The target is NirD, the small subunit of nitrite reductase from Nesterenkonia. The site of interest is a patch made mostly of strands and their adjoining loops.

Target sequence: MVSTATLEHQAAPWGAEGAEAGTWHTVCDLAELEPLWAEGALIEGIQIAIVRLPDDRVYAVDHWDPRAGANVMARGIVGSAQGQPTLASPIFKQVYDLTTGQCISEEEAPSLRTYPVDVVEGLVRVQV

Starting nanobody: QVQLVESGGGLVQAGGSLRLSCAASGFTLSDATVNWFRRAPGKEREFVAAIDYERGWLFYTDSVQGRFTISRDHAKNTVSLQMNSLRPEDTAVYYCAATYLSGYGAKKYWGQGTRVTVSA

Predicted complex (target, then binder):
Amino acid sequence: MVSTATLEHQAAPWGAEGAEAGTWHTVCDLAELEPLWAEGALIEGIQIAIVRLPDDRVYAVDHWDPRAGANVMARGIVGSAQGQPTLASPIFKQVYDLTTGQCISEEEAPSLRTYPVDVVEGLVRVQV
Amino acid sequence: QVQLVESGGGLVQAGGSLRLSCAASGFTLSDATVNWFRRAPGKEREFVAAIDYERGWLFYTDSVQGRFTISRDHAKNTVSLQMNSLRPEDTAVYYCAATYLSGYGAKKYWGQGTRVTVSA
Repeated sequence: MVSTATLEHQAAPWGAEGAEAGTWHTVCDLAELEPLWAEGALIEGIQIAIVRLPDDRVYAVDHWDPRAGANVMARGIVGSAQGQPTLASPIFKQVYDLTTGQCISEEEAPSLRTYPVDVVEGLVRVQV
Repeated sequence: QVQLVESGGGLVQAGGSLRLSCAASGFTLSDATVNWFRRAPGKEREFVAAIDYERGWLFYTDSVQGRFTISRDHAKNTVSLQMNSLRPEDTAVYYCAATYLSGYGAKKYWGQGTRVTVSA
């Protein structure tokens, strides 16, 4: 019986490509994020790792590390490679480019999904 | 057993220089992202500079850009902050913080702070 399935969404737009845009959710104040530290968030049942850089750029990627098979990315270490911000997995240490989600330390490795992020009046929002 | 210790603070005249050092024991700073923060009297702690664990990026807050240089010395397991052209508004307690992977996740450690006073 259920409940939810019902309605929430059958209204999904038929233009599926527009529906990929998702919904913006306010997550926190920017000031709550420490620069160069990944923080976990749960948004619509999806665990997401959020990273703030010192110049206030913010990135959001899956918390699920596809190589480890676990939600661990927010426990990784923020860094950089070739001018792009990165997040390294705490389990197997593979390195993901935060702008694209691609793993750049192993060939043919799976990517992390990325999520749009913006900051509006000091509030961090993520589109899921 | 993990410890960060800052040193190099002191009293200096405006226009002068100081070099702060952050030394680690119990882990290797070359595997860590290191930040310098400062707290001026009556103010919140603010970000000053950072060097990431792969040395790809050096970050500086705008007010110190061009005057401060962060660097890493692998042989001594230290990170330094060279502060040139000091101004009275640089007066603060300066802290280093290091984030590195330990076991199953990132750990963050703070030093106790070193005081810098810049007199006019």

The site takes in target residues E34 to W37, P54, R75 to Q82, and much of T86 to V95. Numbering runs sequentially along each chain, with no antibody scheme. Nothing here is measured in a lab: structures and outcomes alike are computed predictions. Each variant is compared with the best design so far, called the reference.

Q: What does Y100→R do in the nanobody's CDR3?

A: It is predicted to be deleterious. An aromatic ring gives way to a positive charge, but neither the starting design nor this variant can be placed reliably on the target, so contacts offer no explanation.

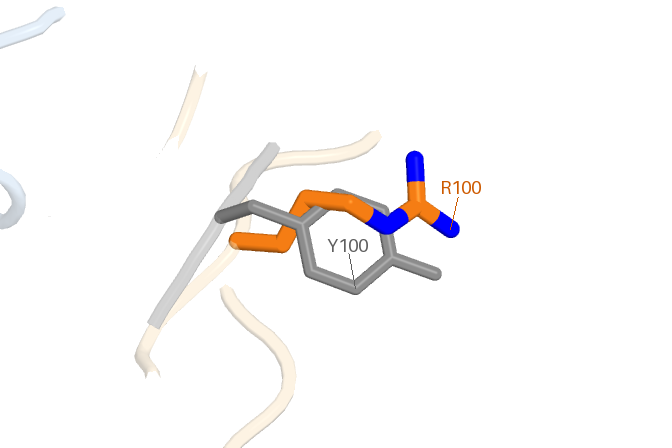
Y100→R, with the old binder laid onto the new pose, the old side chain gray and the new one orange; target residues, blue in close-ups, are too distant to draw. Here and below, any dashes link polar atoms that lie close in one sampled model; the text goes by what most predictions agree on, which may be fewer bonds.

Q: How does D52→G in CDR2 fare?

A: The variant underperforms in silico. Glycine removes a carboxylate and loosens the backbone, and the docking remains uncertain.

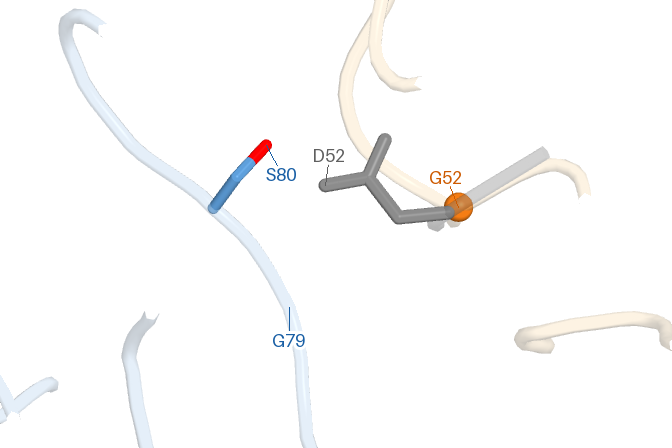
D52→G beside target G79 and S80.

Q: What about Y53→W + Y104→G + G105→E + K108→R, spanning CDR2 and CDR3?

A: The set is predicted to be damaging. It enlarges one ring, deletes another, adds an acid and exchanges one base for another. Without a dependable pose or separate tests, the cost cannot be assigned.

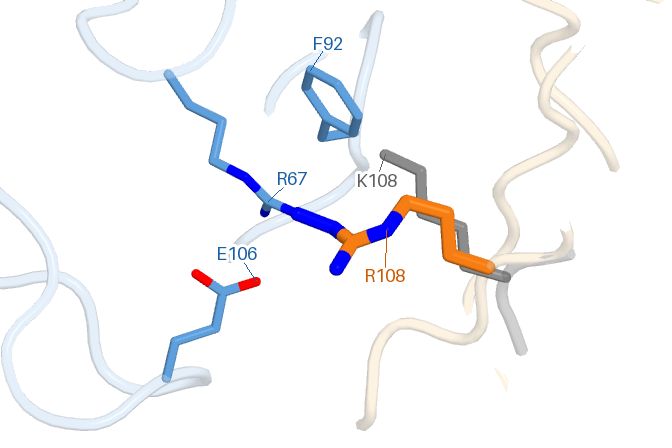
K108→R near target R67, F92 and E106, with the old binder laid onto the new pose.

Q: Suppose CDR2 takes E54→S + F59→V?

A: This pair is predicted to be deleterious. Both side chains shrink, losing a charge and a ring, but no trustworthy interface emerges to interpret.

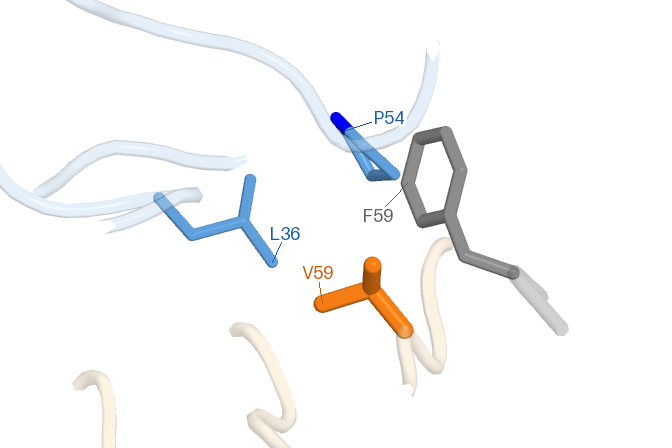
F59→V with target L36 and P54.

Q: What follows from D52→S + W57→N + Y104→D + G105→Y?

A: The variant underperforms in silico. CDR2 gains small neutral polar groups and a CDR3 tyrosine effectively shifts by one position, with the binder's placement still unresolved.

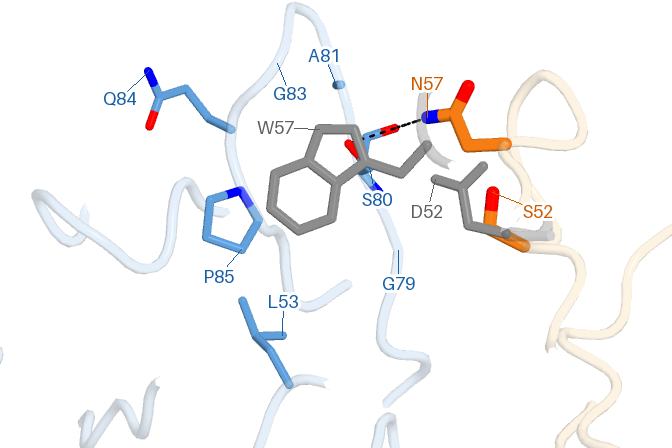
W57→N and D52→S among target residues including G79, S80, Q84 and P85.

Q: And Y53→Q alone?

A: It is predicted to be damaging. A flexible amide replaces a CDR2 ring, again without a reliable pose to say why that matters. The starting design remains the reference.

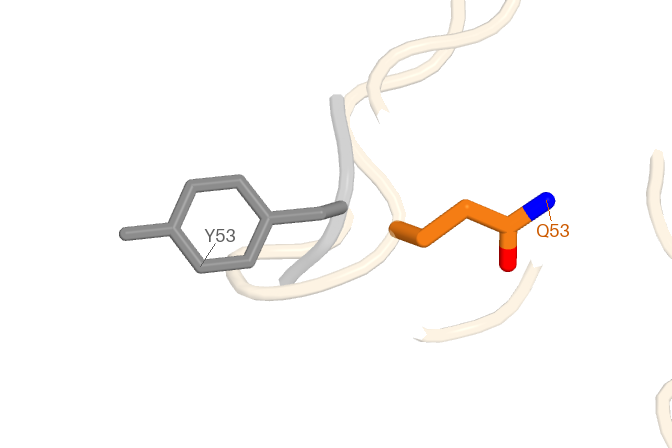
Y53→Q, with the old binder laid onto the new pose and no target residue near enough to draw.

Q: What happens with R55→E + G105→E?

A: This variant far outperforms the start in silico and becomes the reference. The binder now has a credible pose, with its E105 in CDR3 lying against target R75, while its E55 in CDR2 makes no consistent contact. An acid plausibly suits the neighbourhood of an arginine, although no salt bridge is modelled. Removing binder R55 could matter too, so the credit belongs to the pair.

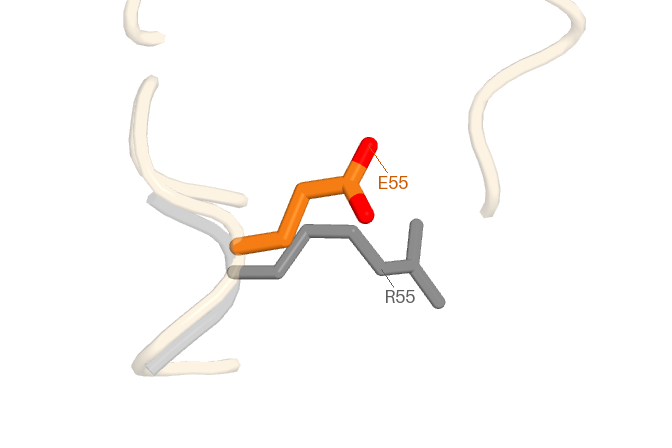
R55→E, with no target residue within drawing distance.

Q: How does L101→Y in CDR3 compare?

A: It is predicted to be deleterious. Binder L101 rests against target G76, I77 and P90. Tyrosine keeps those neighbours, reaches target K93, and hydrogen-bonds to the backbone of I77 and A88. These richer contacts do not explain the loss, and leucine stays.

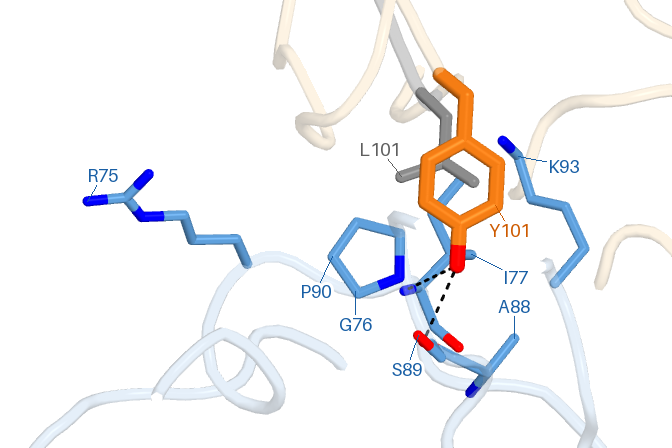
L101→Y among target residues including G76, I77, A88, P90 and K93.

Q: What is the effect of E54→L in CDR2?

A: It is predicted to be strongly beneficial and is carried forward. The glutamate only grazes target S80, whereas leucine settles against S80 and V95, and binder D52 now also presses on S80. The likely reason is that a hydrophobic side chain can cover valine without the cost of burying a charge. As a lone mutation, it earns the credit.

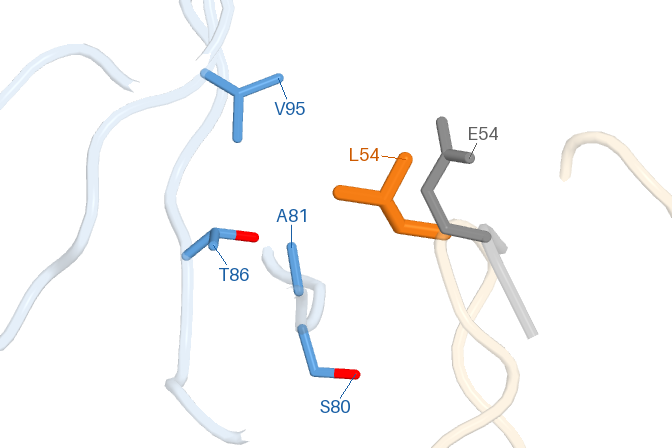
E54→L with target S80, A81, T86 and V95.

Q: What comes of D52→E + Y53→W + E55→Y + L101→I?

A: The variant underperforms badly in silico, and its pose becomes unreliable. In the reference, binder D52 hydrogen-bonds to target S80, Y53 lies along target I77 to G79, E55 bonds to the backbone of target Q82, and L101 covers the patch around target P90. Larger rings or altered branching may disturb this fit, but no single culprit is isolated.

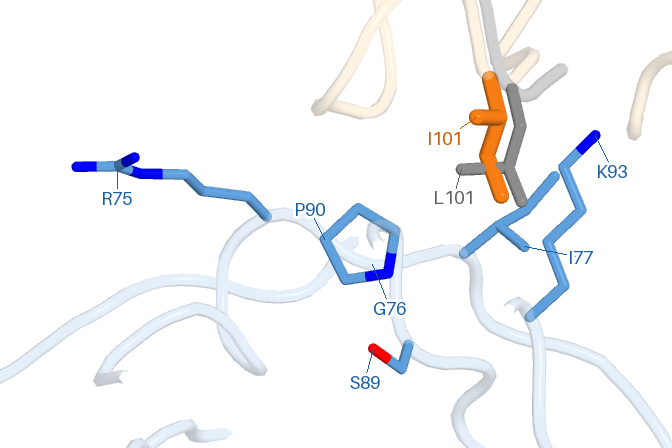
L101→I with target residues including G76, I77, P90 and K93.

Q: What comes of D52→E + W57→Y + Y104→G + K108→R?

A: The combination is predicted to be advantageous and becomes the reference. Binder E52 keeps the hydrogen bond to the target's S80 backbone but loses the one to its side chain. Y57 retains target S80 while giving up G83 to P85, and G104 merely brushes target I91, where tyrosine made firm contact.

Binder R108 preserves the salt bridge to target E34 and the contact with W37, adding hydrogen bonds to the backbone of P35 and L36. In the framework, R45 gains a salt bridge to target E34, and F47 meets target P35. Trimming bulky rings may let the binder seat better, though the mutations share the result.

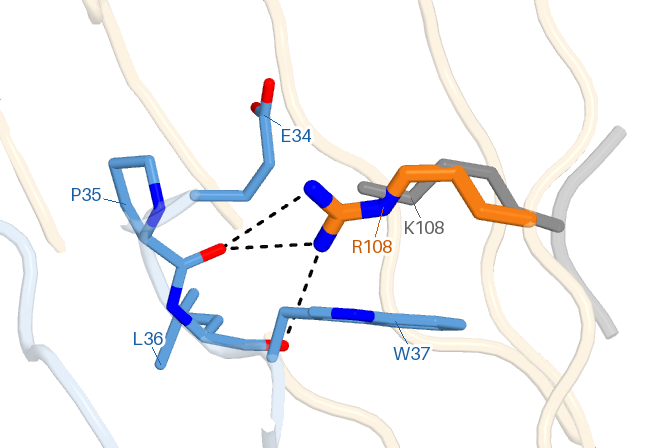
K108→R with target E34, P35, L36 and W37.

Q: Where does T99→Q + L101→W leave the design?

A: The pair is predicted to be neutral and is not adopted. Binder Q99 stays against target W37 and I77 and adds hydrogen bonds to the backbone of L36 and V78, while W101 exchanges target G76 for A88. Binder T33, N35 and F37 gain contacts, but Y57, E105 and A106 lose theirs with target S80, R75 and W37 respectively. Gains and losses may simply cancel.

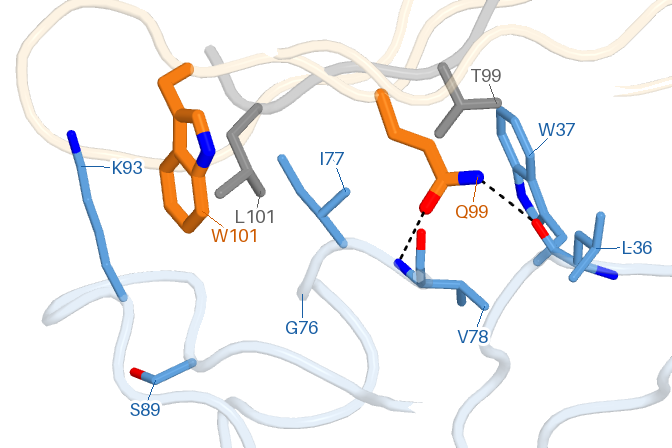
L101→W and T99→Q with target residues including L36, W37, I77, V78 and K93.

Q: How about L54→W + E55→Y + Y57→S + R108→M?

A: These are predicted to be severely damaging, leaving no dependable pose. Methionine cannot reproduce arginine's salt bridge to target E34, and the CDR2 mutations alter the residues facing target V95, A81 and S80. Either disruption, or both, could be responsible.

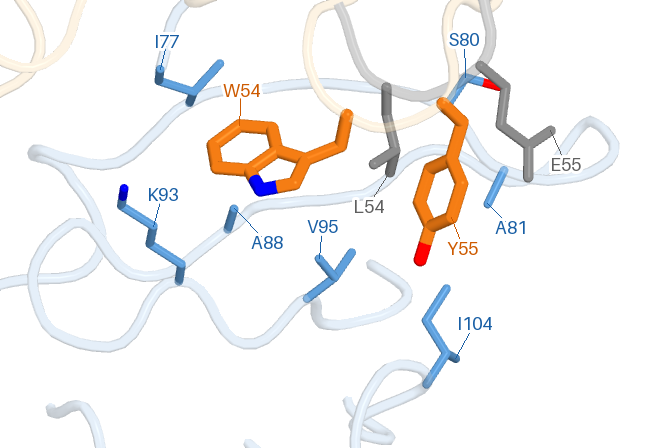
E55→Y and L54→W with target residues including S80, A81 and V95.

Q: What does Y53→T + Y57→F + F59→I + G104→A do?

A: It underperforms by a wide margin in silico, and the docking turns uncertain. The binder loses the ring lying along target I77 to G79 and the ring against target L36 and P54. Smaller branched residues may cover these surfaces poorly, though the lost hydroxyl at binder position 57 and the added methyl at 104 cannot be excluded.

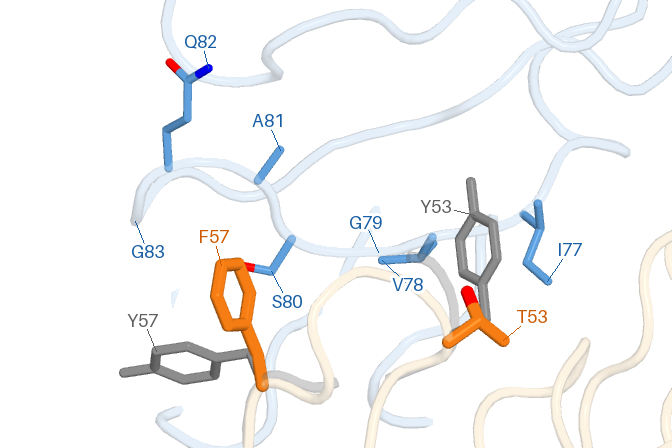
Y53→T and Y57→F along target I77 to G83, with the variant laid onto the earlier design's pose.

Q: And T33→S + E52→V + L54→Y + L101→E?

A: This set is predicted to be highly deleterious, although a pose survives. Binder E101 forms a salt bridge with target K93, S33 bonds to the backbone of target V78, and Y54 touches target A81 and V95. However, binder V52 lacks the bond to target S80, Y53 leaves target V78 and G79, and F47 leaves target P35. New backbone bonds from binder Y53 and E55 to S80 suggest that CDR2 has shifted. That shift, or a charge beside the target's nonpolar I77 and P90, may outweigh the gains.

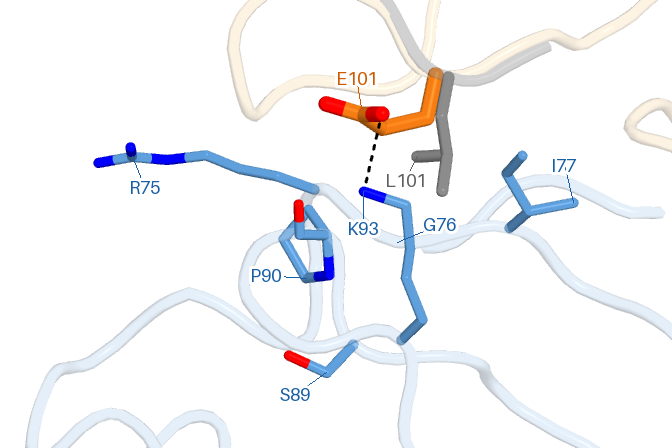
L101→E with target residues including I77, P90 and K93.

Q: What if R108→K restores the original lysine?

A: It is predicted to be tolerated, with essentially no change, and the reference keeps arginine. Lysine retains the salt bridge to target E34 and the contact with W37, while the backbone hydrogen bonds disappear and binder A106 leaves target I77. Those bonds therefore seem dispensable, and arginine alone probably does not account for the earlier gain.

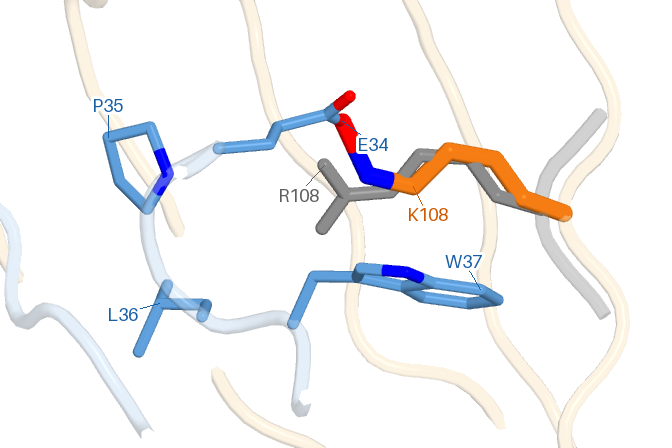
R108→K beside target E34 to W37.

Q: How does E52→D + K107→Y turn out?

A: The variant underperforms in silico. Binder D52 regains the hydrogen bond to the target's S80 side chain, and position 107 only skims target W37 with either residue. Meanwhile binder L101 loses target K93 and A106 loses target I77. A loosened CDR3 may be the cost, but either mutation could cause it.

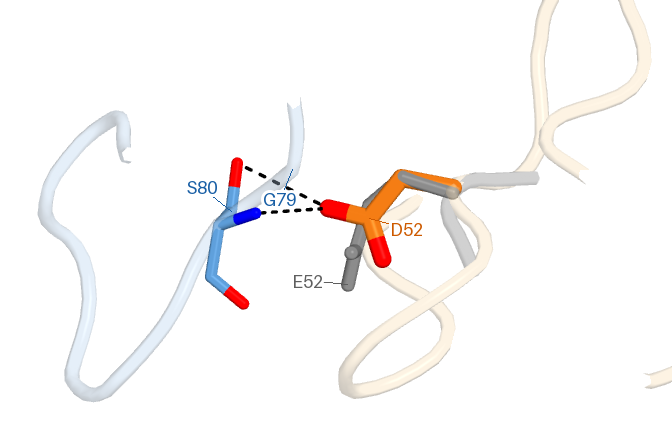
E52→D beside target G79 and S80.

The best design overall is: QVQLVESGGGLVQAGGSLRLSCAASGFTLSDATVNWFRRAPGKEREFVAAIEYLEGYLFYTDSVQGRFTISRDHAKNTVSLQMNSLRPEDTAVYYCAATYLSGGEAKRYWGQGTRVTVSA

It carries D52→E + E54→L + R55→E + W57→Y + Y104→G + G105→E + K108→R, far outperforms the start in silico, and has a confidently predicted interface.

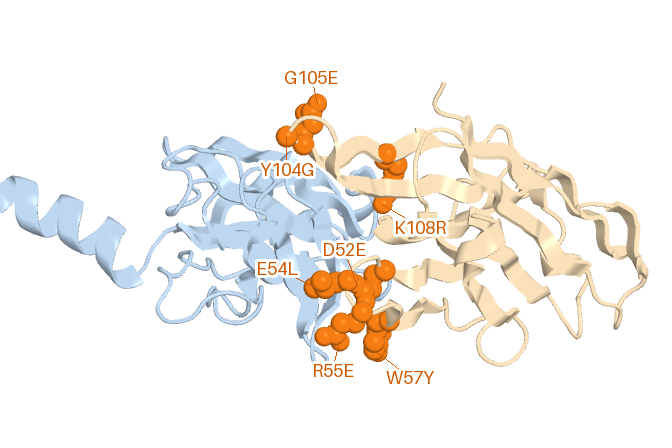
The final complex, with the target pale blue, the binder pale orange and side chains that differ from the start as orange spheres.

What does this target want from a binder? The predictions favor nonpolar cover combined with well-placed polar groups. The clearest case is leucine at binder position 54, against target V95. Nearby, binder E52 and E55 hydrogen-bond to the target backbone at S80 and Q82, while the rings of Y53, Y57 and F59 cover target I77 to S80, L36 and P54.

In CDR3, the predictions favor leucine over tyrosine at 101, against target I77 and P90, although tryptophan is tolerated alongside Q99. Either arginine or lysine serves at 108 opposite target E34, supported by framework R45, with F37 and F47 against target P35. Binder E105 beside target R75 and a small G104 are favored only as parts of combinations.

The predictions argue against an acid at binder position 54 and, less specifically, against combinations that strip CDR2's rings, put tyrosine at 55 or charge position 101. Extra hydrogen bonds or a new salt bridge do not by themselves make a better predicted binder.